Designing a nanobody against a Bacteroidota aldehyde dehydrogenase

Target, an aldehyde dehydrogenase from Bacteroidota (possibly a single domain): MSYDLVLWKRSSRTKTAMLKECFESIMEEKDHTAMEFFDEKTFFTDMETEFGTQQAQYFGEEIDNCPFLYETGKGDYGNWILFNLVWSDYQDTTSNIVAIAVKNGIMVYDPQRESVYGNRRPKKD

Starting nanobody, numbered sequentially rather than by an antibody scheme: QLQLVESGGGLVQAGGSMRLSCAASRNIRRLLMGWHRQAPGKQRELVAKIYGDQPGYADSVKGRFTISRDNTKNTVYLQMNSLKVEDTAVYYCAARKNHRDPVYWGQGTQVTVSS

This is the structural model for those sequences.
């Protein structure tokens, strides 16, 4: 059992109904026109600061201590990061990833909770 | 039931190159794939891993070995360059869903590096 988080930068034109469409596109390795590009380098630099040297430190016997796996992708309209969190630690790991994503202006979509964090929240009418 | 079949091993002179392949019986997308090796009298050790587009390597092989994957063929590769006698081992393909999940192992392929 895994806990997934999906990070992308949504455009100002993105409506709440489009968020699930964006998620579904990313799960098929496709972007969505409501996405924008963001700077992954700065995000991963902040991740290294908060979690230490994640990839280099979690090799070999330390691999089971790493709280996540991730992959990245991009298309014509935007890029994304897909995290697969270790289930036993997912709540703390989610909180840290959300904090870093919000700092970097990146949205976090949690498909398990159907929750959205950061990157210009939809305004209430 | 996931099955992993390694191929490409054999005898090679030090300084030479070899490419290992690992064919999976089903889709390897979203699996942590890896190559481990076990030299005579030693414990099995992780050599290289890949999840999505993110590879990782043991210090002893960085710059010499390259892991890659082709999801359309359900196959993972290990390109081994600048081989040393110390690289002699049985090489195993491994798959797991995430850290702490059970590992599915292949049967292994022998790599022998002669001086």
């Amino acid at each position: 059992m895994s806990y997934d988080l999906v990070l992308w930068k949504r455009s100002s034109r993105t409506k709440t109904a489009m968020l699930k469409e964006c998620f579904e596109s990313i799960m098929e390795e496709k972007d969505h026109t409501a996405m924008e590009f963001f700077d992954e380098k700065t995000f991963f630099t902040d991740m290294e600061t908060e979690f230490g040297t994640q990839q280099a430190q979690y090799f070999g016997e330390e691999i089971d201590n790493c709280p996540f796996l991730y992959e990245t992708g991009k298309g014509d309209y935007g890029n994304w990061i897909l995290f697969n969190l270790v289930w036993s630690d997912y709540q703390d790991t989610t909180s840290n990833i959300v904090a870093i994503a919000v700092k970097n202006g990146i949205m976090v979509y949690d498909p398990q909770r159907e929750s959205v964090y950061g990157n210009r929240r939809p305004k209430k009418d | 039931q996931l099955q992993l079949v390694e191929s490409g091993g054999g005898l090679v002179q030090a300084g030479g190159s070899m490419r290992l392949s690992c064919a999976a019986s089903r889709n390897i997308r979203r699996l942590l794939m890896g190559w481990h090796r076990q030299a005579p009298g030693k414990q099995r050790e992780l050599v290289a891993k890949i999840y999505g587009d993110q590879p990782g390597y043991a210090d002893s092989v960085k710059g010499r070995f390259t892991i890659s994957r082709d999801n359309t063929k359900n196959t993972v590769y290990l390109q081994m360059n600048s081989l040393k006698v110390e690289d002699t081992a049985v090489y195993y393909c491994a798959a797991r869903k995430n850290h702490r999940d059970p590992v599915y192992w292949g049967q292994g392929t022998q790599v022998t590096v002669s001086s």

All structures here, and all verdicts on binding, are computed rather than measured.

1. Is L32F predicted to damage binding to the target? It is; binding suffers badly. In the starting nanobody, L32 of CDR1 rests against the target's L69, one leucine on another. With phenylalanine there, no reliable pose is found, so there are no new contacts to inspect. The side chain is still hydrophobic, which suggests that the ring is too large or rigid for the space. The starting design remains the incumbent, the best so far.

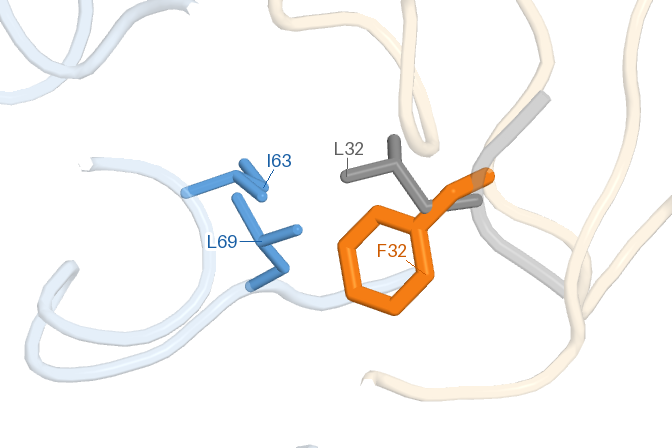
L32F beside target I63 and L69, with the old side chain in gray, the new one in orange and target residues in blue. In every panel, a dashed line is a polar contact in that particular model; only those that persist from model to model count as bonds in the text.

2. Does H99F impair binding to the target? No, it improves predicted binding. H99, in the binder's CDR3, lies against target I63, C66 and L69 and hydrogen-bonds to the backbone of C66. Phenylalanine gives up that bond, keeps the packing and also reaches target F68. These neighbors are nonpolar, so a hydrophobic ring probably suits them better than histidine's polar one. H99F is carried forward in the new incumbent.

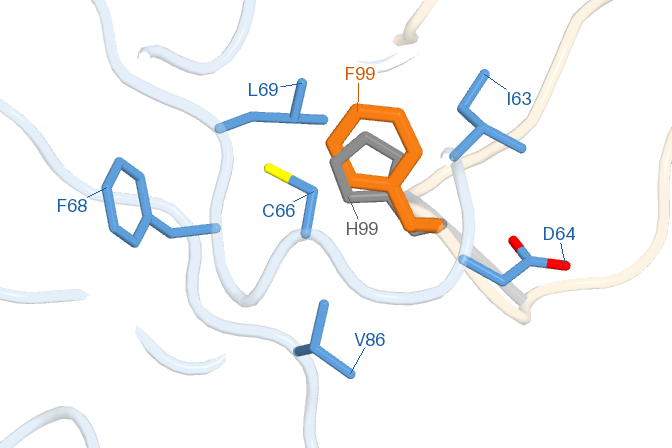
H99F among target I63, C66, F68 and L69.

3. How does the R100N mutant stack up against the incumbent? Far behind it in predicted binding. In the incumbent, R100 of CDR3 lies along target D64 and V86, makes backbone hydrogen bonds with D64, hydrogen-bonds to S88 and forms a salt bridge with D89. Asparagine only grazes V86, and binder F99 loses its contact with target F68. A short, neutral side chain apparently cannot replace arginine's reach and charge.

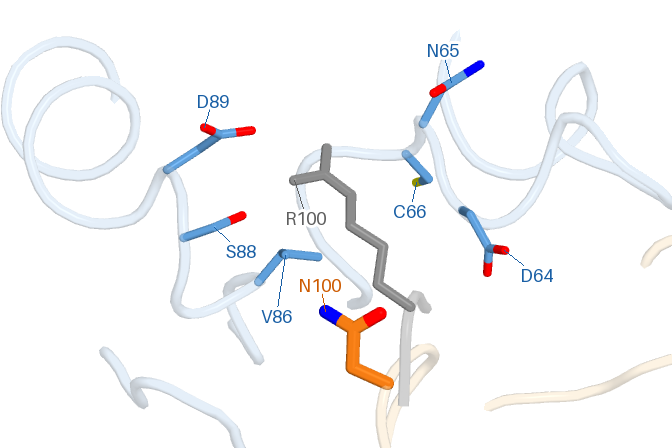
R100N with target D64, V86, S88 and D89.

4. Does the R100I mutant bind the target less well than the incumbent? Yes, much less well in the model. Isoleucine makes none of arginine's contacts and merely brushes target M1. Nearby, binder K97 and N98 each lose a hydrogen bond to target N84, and N98 leaves L69. A new contact between binder Q54 and target Q55 does not compensate. Losing arginine's polar attachments seems to unsettle the neighboring stretch of CDR3.

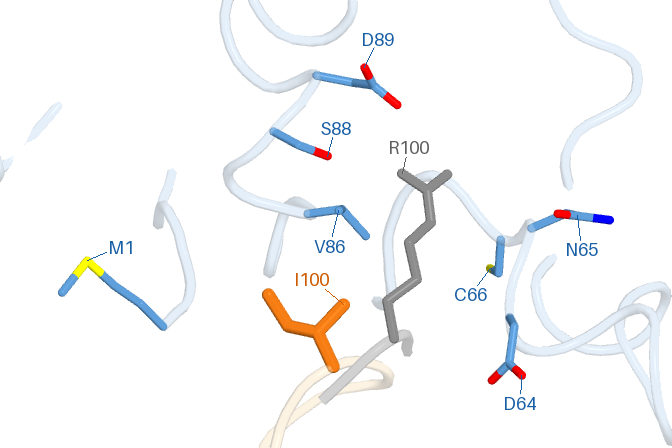
R100I with target M1, D64, V86 and D89.

5. Should D53N be expected to damage binding? No; predicted binding improves. D53, in the binder's CDR2, hydrogen-bonds to target T72 in the starting design, but in the incumbent it only skims E71 and T72. Asparagine bonds to both the backbone and side chain of T72, although binder K97 loses its backbone bond to target N84. The amide can donate hydrogen bonds and removes a negative charge near E71, either of which may help. The incumbent is now H99F+D53N.

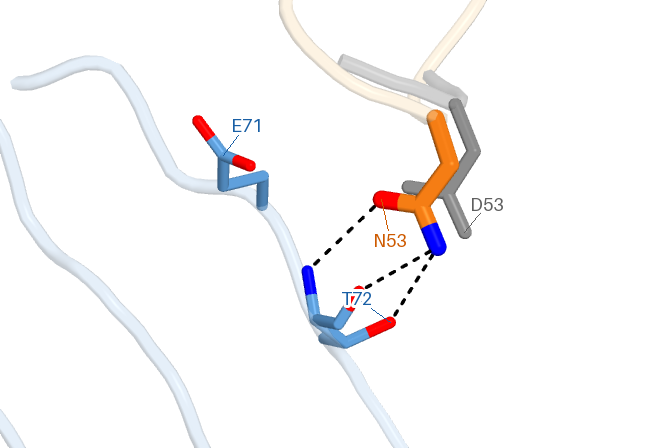
D53N next to target E71 and T72.

6. Does R96G impair this nanobody's binding? Yes, computed binding is severely impaired. R96 in CDR3 forms a salt bridge with target D64, whereas glycine makes no lasting contact. Binder N98 also loses its hold on target L69 and N84, and new contacts from binder R30 to target M27 and L82 do not make up for it. The likely costs are the missing charge pair and a more flexible loop.

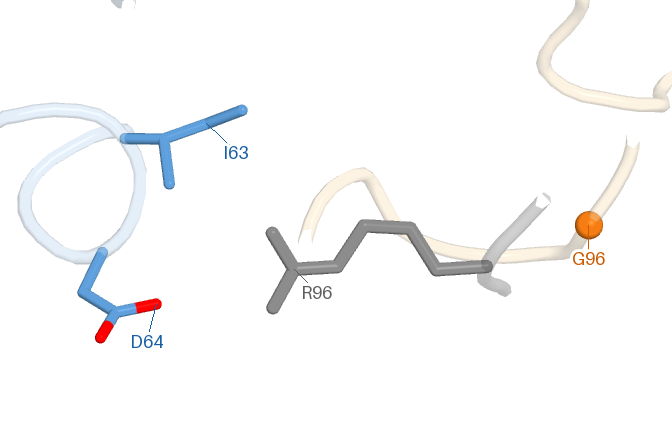
R96G beside target I63 and D64.

7. How does R100N compare with the incumbent now that D53N is present? It is predicted to fall far behind. Arginine's network with target D64, V86, S88 and D89 shrinks to glancing contact with D64 and V86, and binder N98 slips off target L69. Binder R30 gains contacts with target E71 and L82, and binder Y51 with target N84. Neither these gains nor the improved CDR2 appears to relieve the need for arginine.

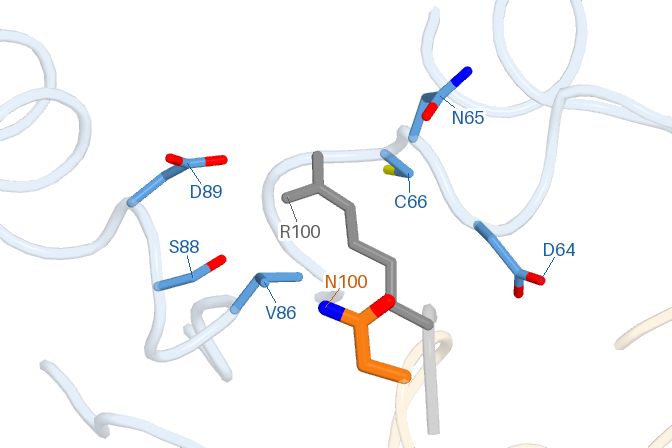
R100N near target D64, N65, V86, S88 and D89.

8. Is the N53G mutant a weaker binder than the incumbent? Yes, it is predicted to be weaker. Without its amide, this CDR2 position loses the hydrogen bonds to target T72 and has no consistent partner. Binder Y51 also loses its bond to target N84, while binder K97 gains one there and binder R30 meets target L82. Glycine is uncharged too, so asparagine probably contributes more than the removal of aspartate's charge.

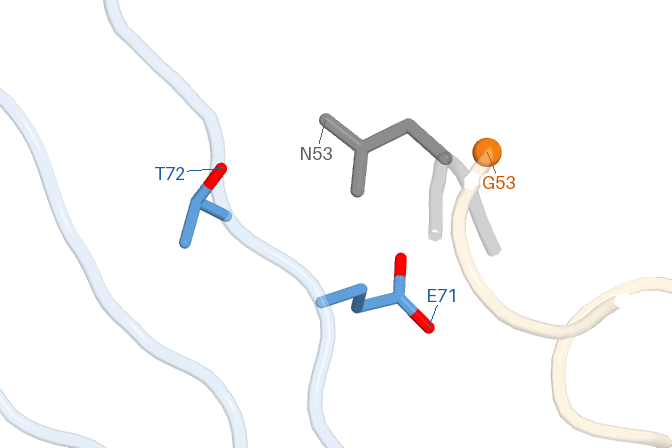
N53G beside target E71 and T72.

9. Does N98I damage binding to the target? It does; modelled binding suffers greatly. N98 in CDR3 sits against target L69 and V86 and hydrogen-bonds to the backbone and side chain of N84. Isoleucine touches target S2, L69 and N84, and binder Y51 adds packing on N84, but a hydrocarbon side chain cannot make the amide's bonds. Packing alone seems a poor substitute here.

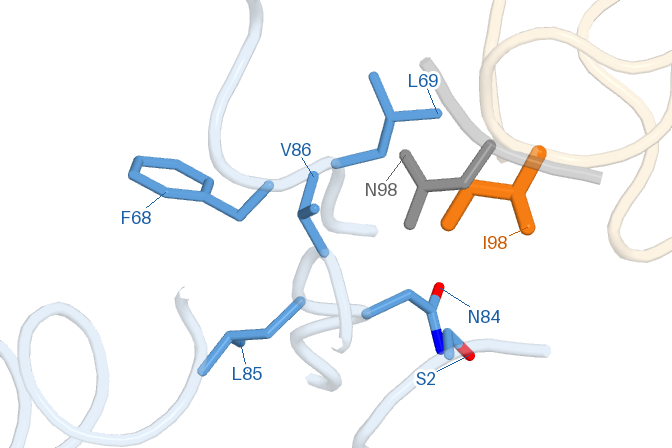
N98I among target S2, L69, N84 and V86.

10. Does R100F impair binding? Yes, predicted binding drops sharply. The mutant cannot be placed on the target with confidence, so its contacts are unknown. Phenylalanine offers bulk in CDR3, but it cannot reproduce arginine's hydrogen bond to target S88 or its salt bridge with D89. The ring that suits the nonpolar patch at binder position 99 appears mismatched just one residue along.

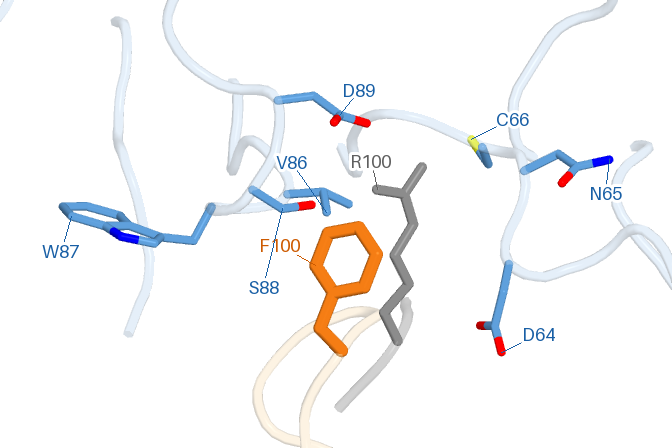
R100F laid onto the earlier design's pose, with target D64, V86, S88 and D89.

11. Where does the R100Y mutant stand against the incumbent? Far behind it in computed binding. Tyrosine preserves the packing on target D64 and V86, and its backbone still bonds to D64. The links to S88 and D89 are gone, however, and binder N98 loses target L69 and the backbone of N84. Even a large side chain with a hydroxyl falls short, which points to arginine's charged tip as important.

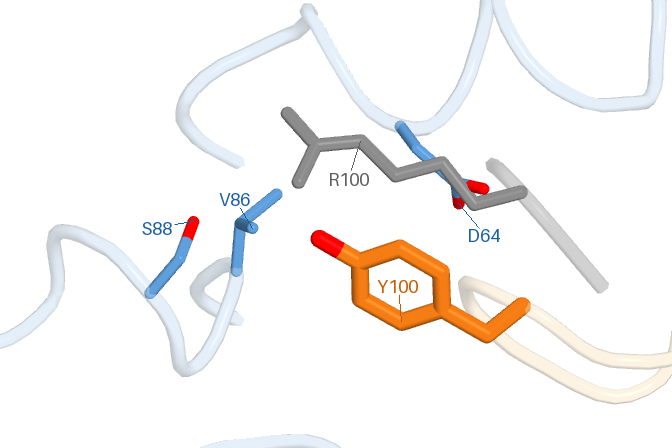
R100Y with target D64, V86 and S88, the old binder laid onto the new pose.

12. Does the N98R mutant bind less well than the incumbent? Yes, far less well by prediction. The compact CDR3 asparagine fits against target L69 and V86 while bonding to N84; the arginine mutant yields no trustworthy pose. Arginine can donate hydrogen bonds too, so its length or charge may be the obstacle, but there are no contacts to confirm this.

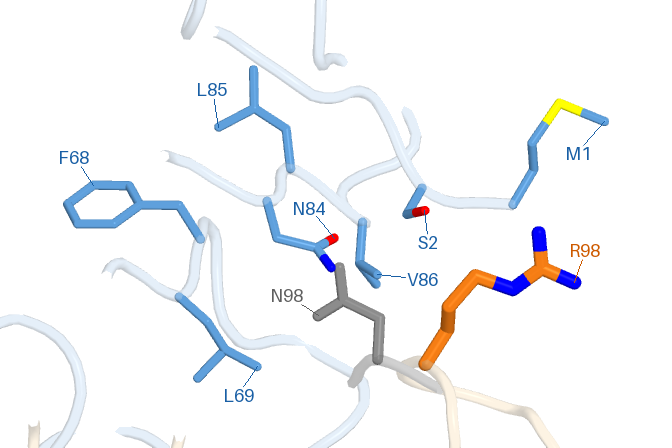
N98R with target L69, N84, L85 and V86.

13. Is N53H expected to harm binding? It is, and by a wide margin. Histidine makes only faint contact with target T72, losing the hydrogen bonds that asparagine supplies from CDR2. Binder K97 regains its backbone bond to target N84 without rescuing the mutant. Histidine fares worse than glycine here, perhaps because its ring is awkward to accommodate as well as poorly placed for bonding.

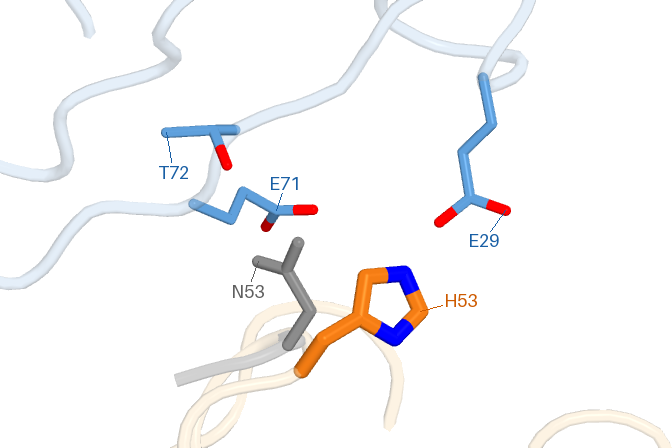
N53H near target E29, E71 and T72.

14. Does N98D impair binding to the target? Yes, the predicted loss is large. Aspartate is nearly the same shape as asparagine, yet it leaves target L69, N84 and V86 and only brushes M1 and S2. Binder L32 also loses target L69, and binder R100 loses its backbone bonds with target D64, despite some added packing by binder Y51 and N53. Position 98 seems to need a neutral amide, with the hydrogen-bond donor that aspartate's side chain lacks.

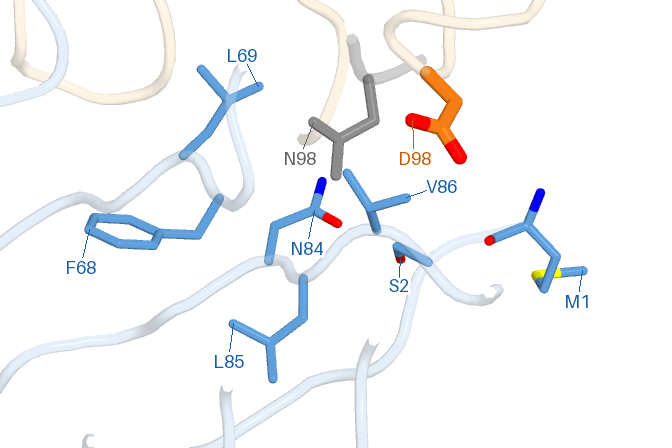
N98D with target M1, S2, L69 and N84.

15. How does the L32Y mutant measure up to the incumbent? It trails far behind in predicted binding. The CDR1 leucine leans on target L69, while the tyrosine mutant has no dependable pose. Tyrosine and phenylalanine thus give the same result, with or without a hydroxyl. Too little room for an aromatic ring is a reasonable inference, though no clash is demonstrated.

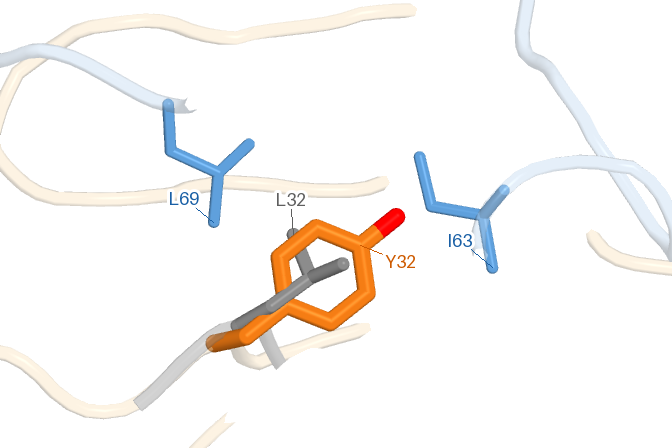
L32Y beside target I63 and L69.

16. Does the G56I mutant hold the target less well than the incumbent? Yes, much less well in the prediction. G56 in CDR2 makes only marginal contact with target F59, yet replacing it leaves no convincing pose. That contact hardly explains the loss. Glycine may permit a close approach or a backbone shape that branched isoleucine cannot, so even a residue with little contact can matter.

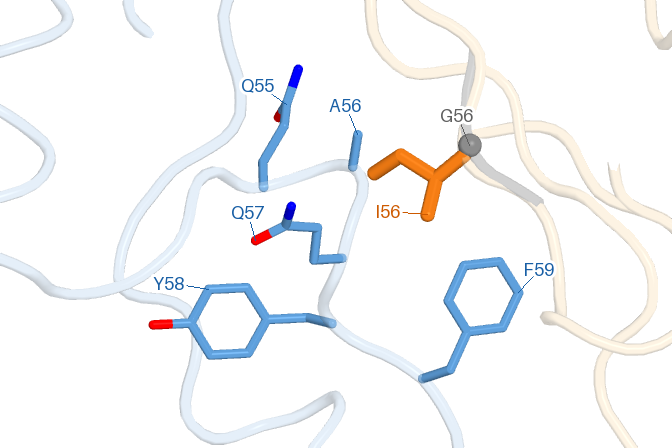
G56I laid onto the earlier design's pose, near target Q55, Y58 and F59.

17. Does F99I damage binding? It does; predicted binding suffers heavily. Isoleucine keeps this CDR3 position against target C66, F68 and L69, loses I63 and picks up D64 and V86. Binder N98 meanwhile loses target L69 and the backbone of N84, while binder Y51 gains packing on N84. Hydrophobicity alone is evidently insufficient. Histidine and phenylalanine both reach I63, so a flat ring may seat the loop better.

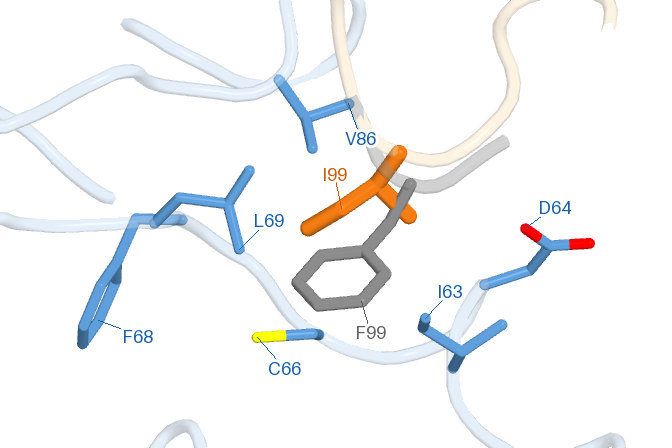
F99I among target I63, D64, C66, F68, L69 and V86.

18. Does Q54N impair the nanobody's binding? Yes, modelled binding is impaired. Q54 in CDR2 rests on target Y70 and hydrogen-bonds to its side chain. Asparagine, one carbon shorter, keeps the packing but bonds to the backbone of Y70 instead, and binder K97 gains a backbone bond to target N84. Since both residues carry an amide, glutamine's extra reach is the likely advantage.

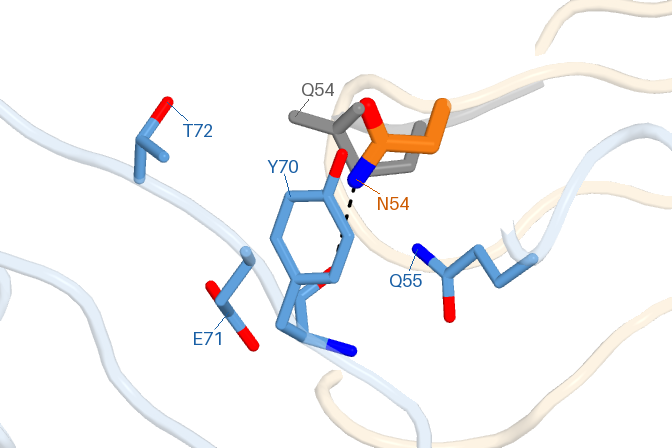
Q54N with target Q55, Y70, E71 and T72.

The best design overall is H99F+D53N. It is predicted to bind far better than the starting nanobody, with moderate confidence in its modelled interface.

Final sequence: QLQLVESGGGLVQAGGSMRLSCAASRNIRRLLMGWHRQAPGKQRELVAKIYGNQPGYADSVKGRFTISRDNTKNTVYLQMNSLKVEDTAVYYCAARKNFRDPVYWGQGTQVTVSS

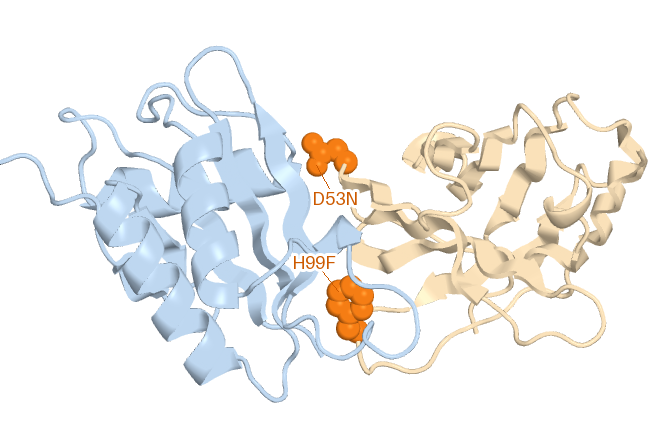
The whole final complex, with the target in pale blue, the binder in pale orange and the side chains changed by H99F+D53N as orange spheres.

The predictions favor a binder whose CDR3 matches each part of this target with a distinct chemistry. They favor arginine at 96 for target D64, and at 100 for the span from D64 to S88 and D89. Between these, position 98 does best with a small neutral amide facing target N84, and position 99 with a nonpolar aromatic ring against target I63, C66, F68 and L69.

In CDR2, they favor asparagine at 53 for target T72 and the longer glutamine at 54 for target Y70. Binder Y51 also contacts target L69, Y70, E71 and N84, binder R29 and R30 pair with acidic target residues, and binder L46, K49 and A58 gather around target F59, but these positions remain untested.

The predictions argue against aromatic rings at binder position 32, a bulky replacement for G56, and the loss of either CDR3 arginine. They also warn against trusting substitutions that look conservative, such as N98D, Q54N and F99I, because this surface appears to distinguish side chains by charge, reach and shape.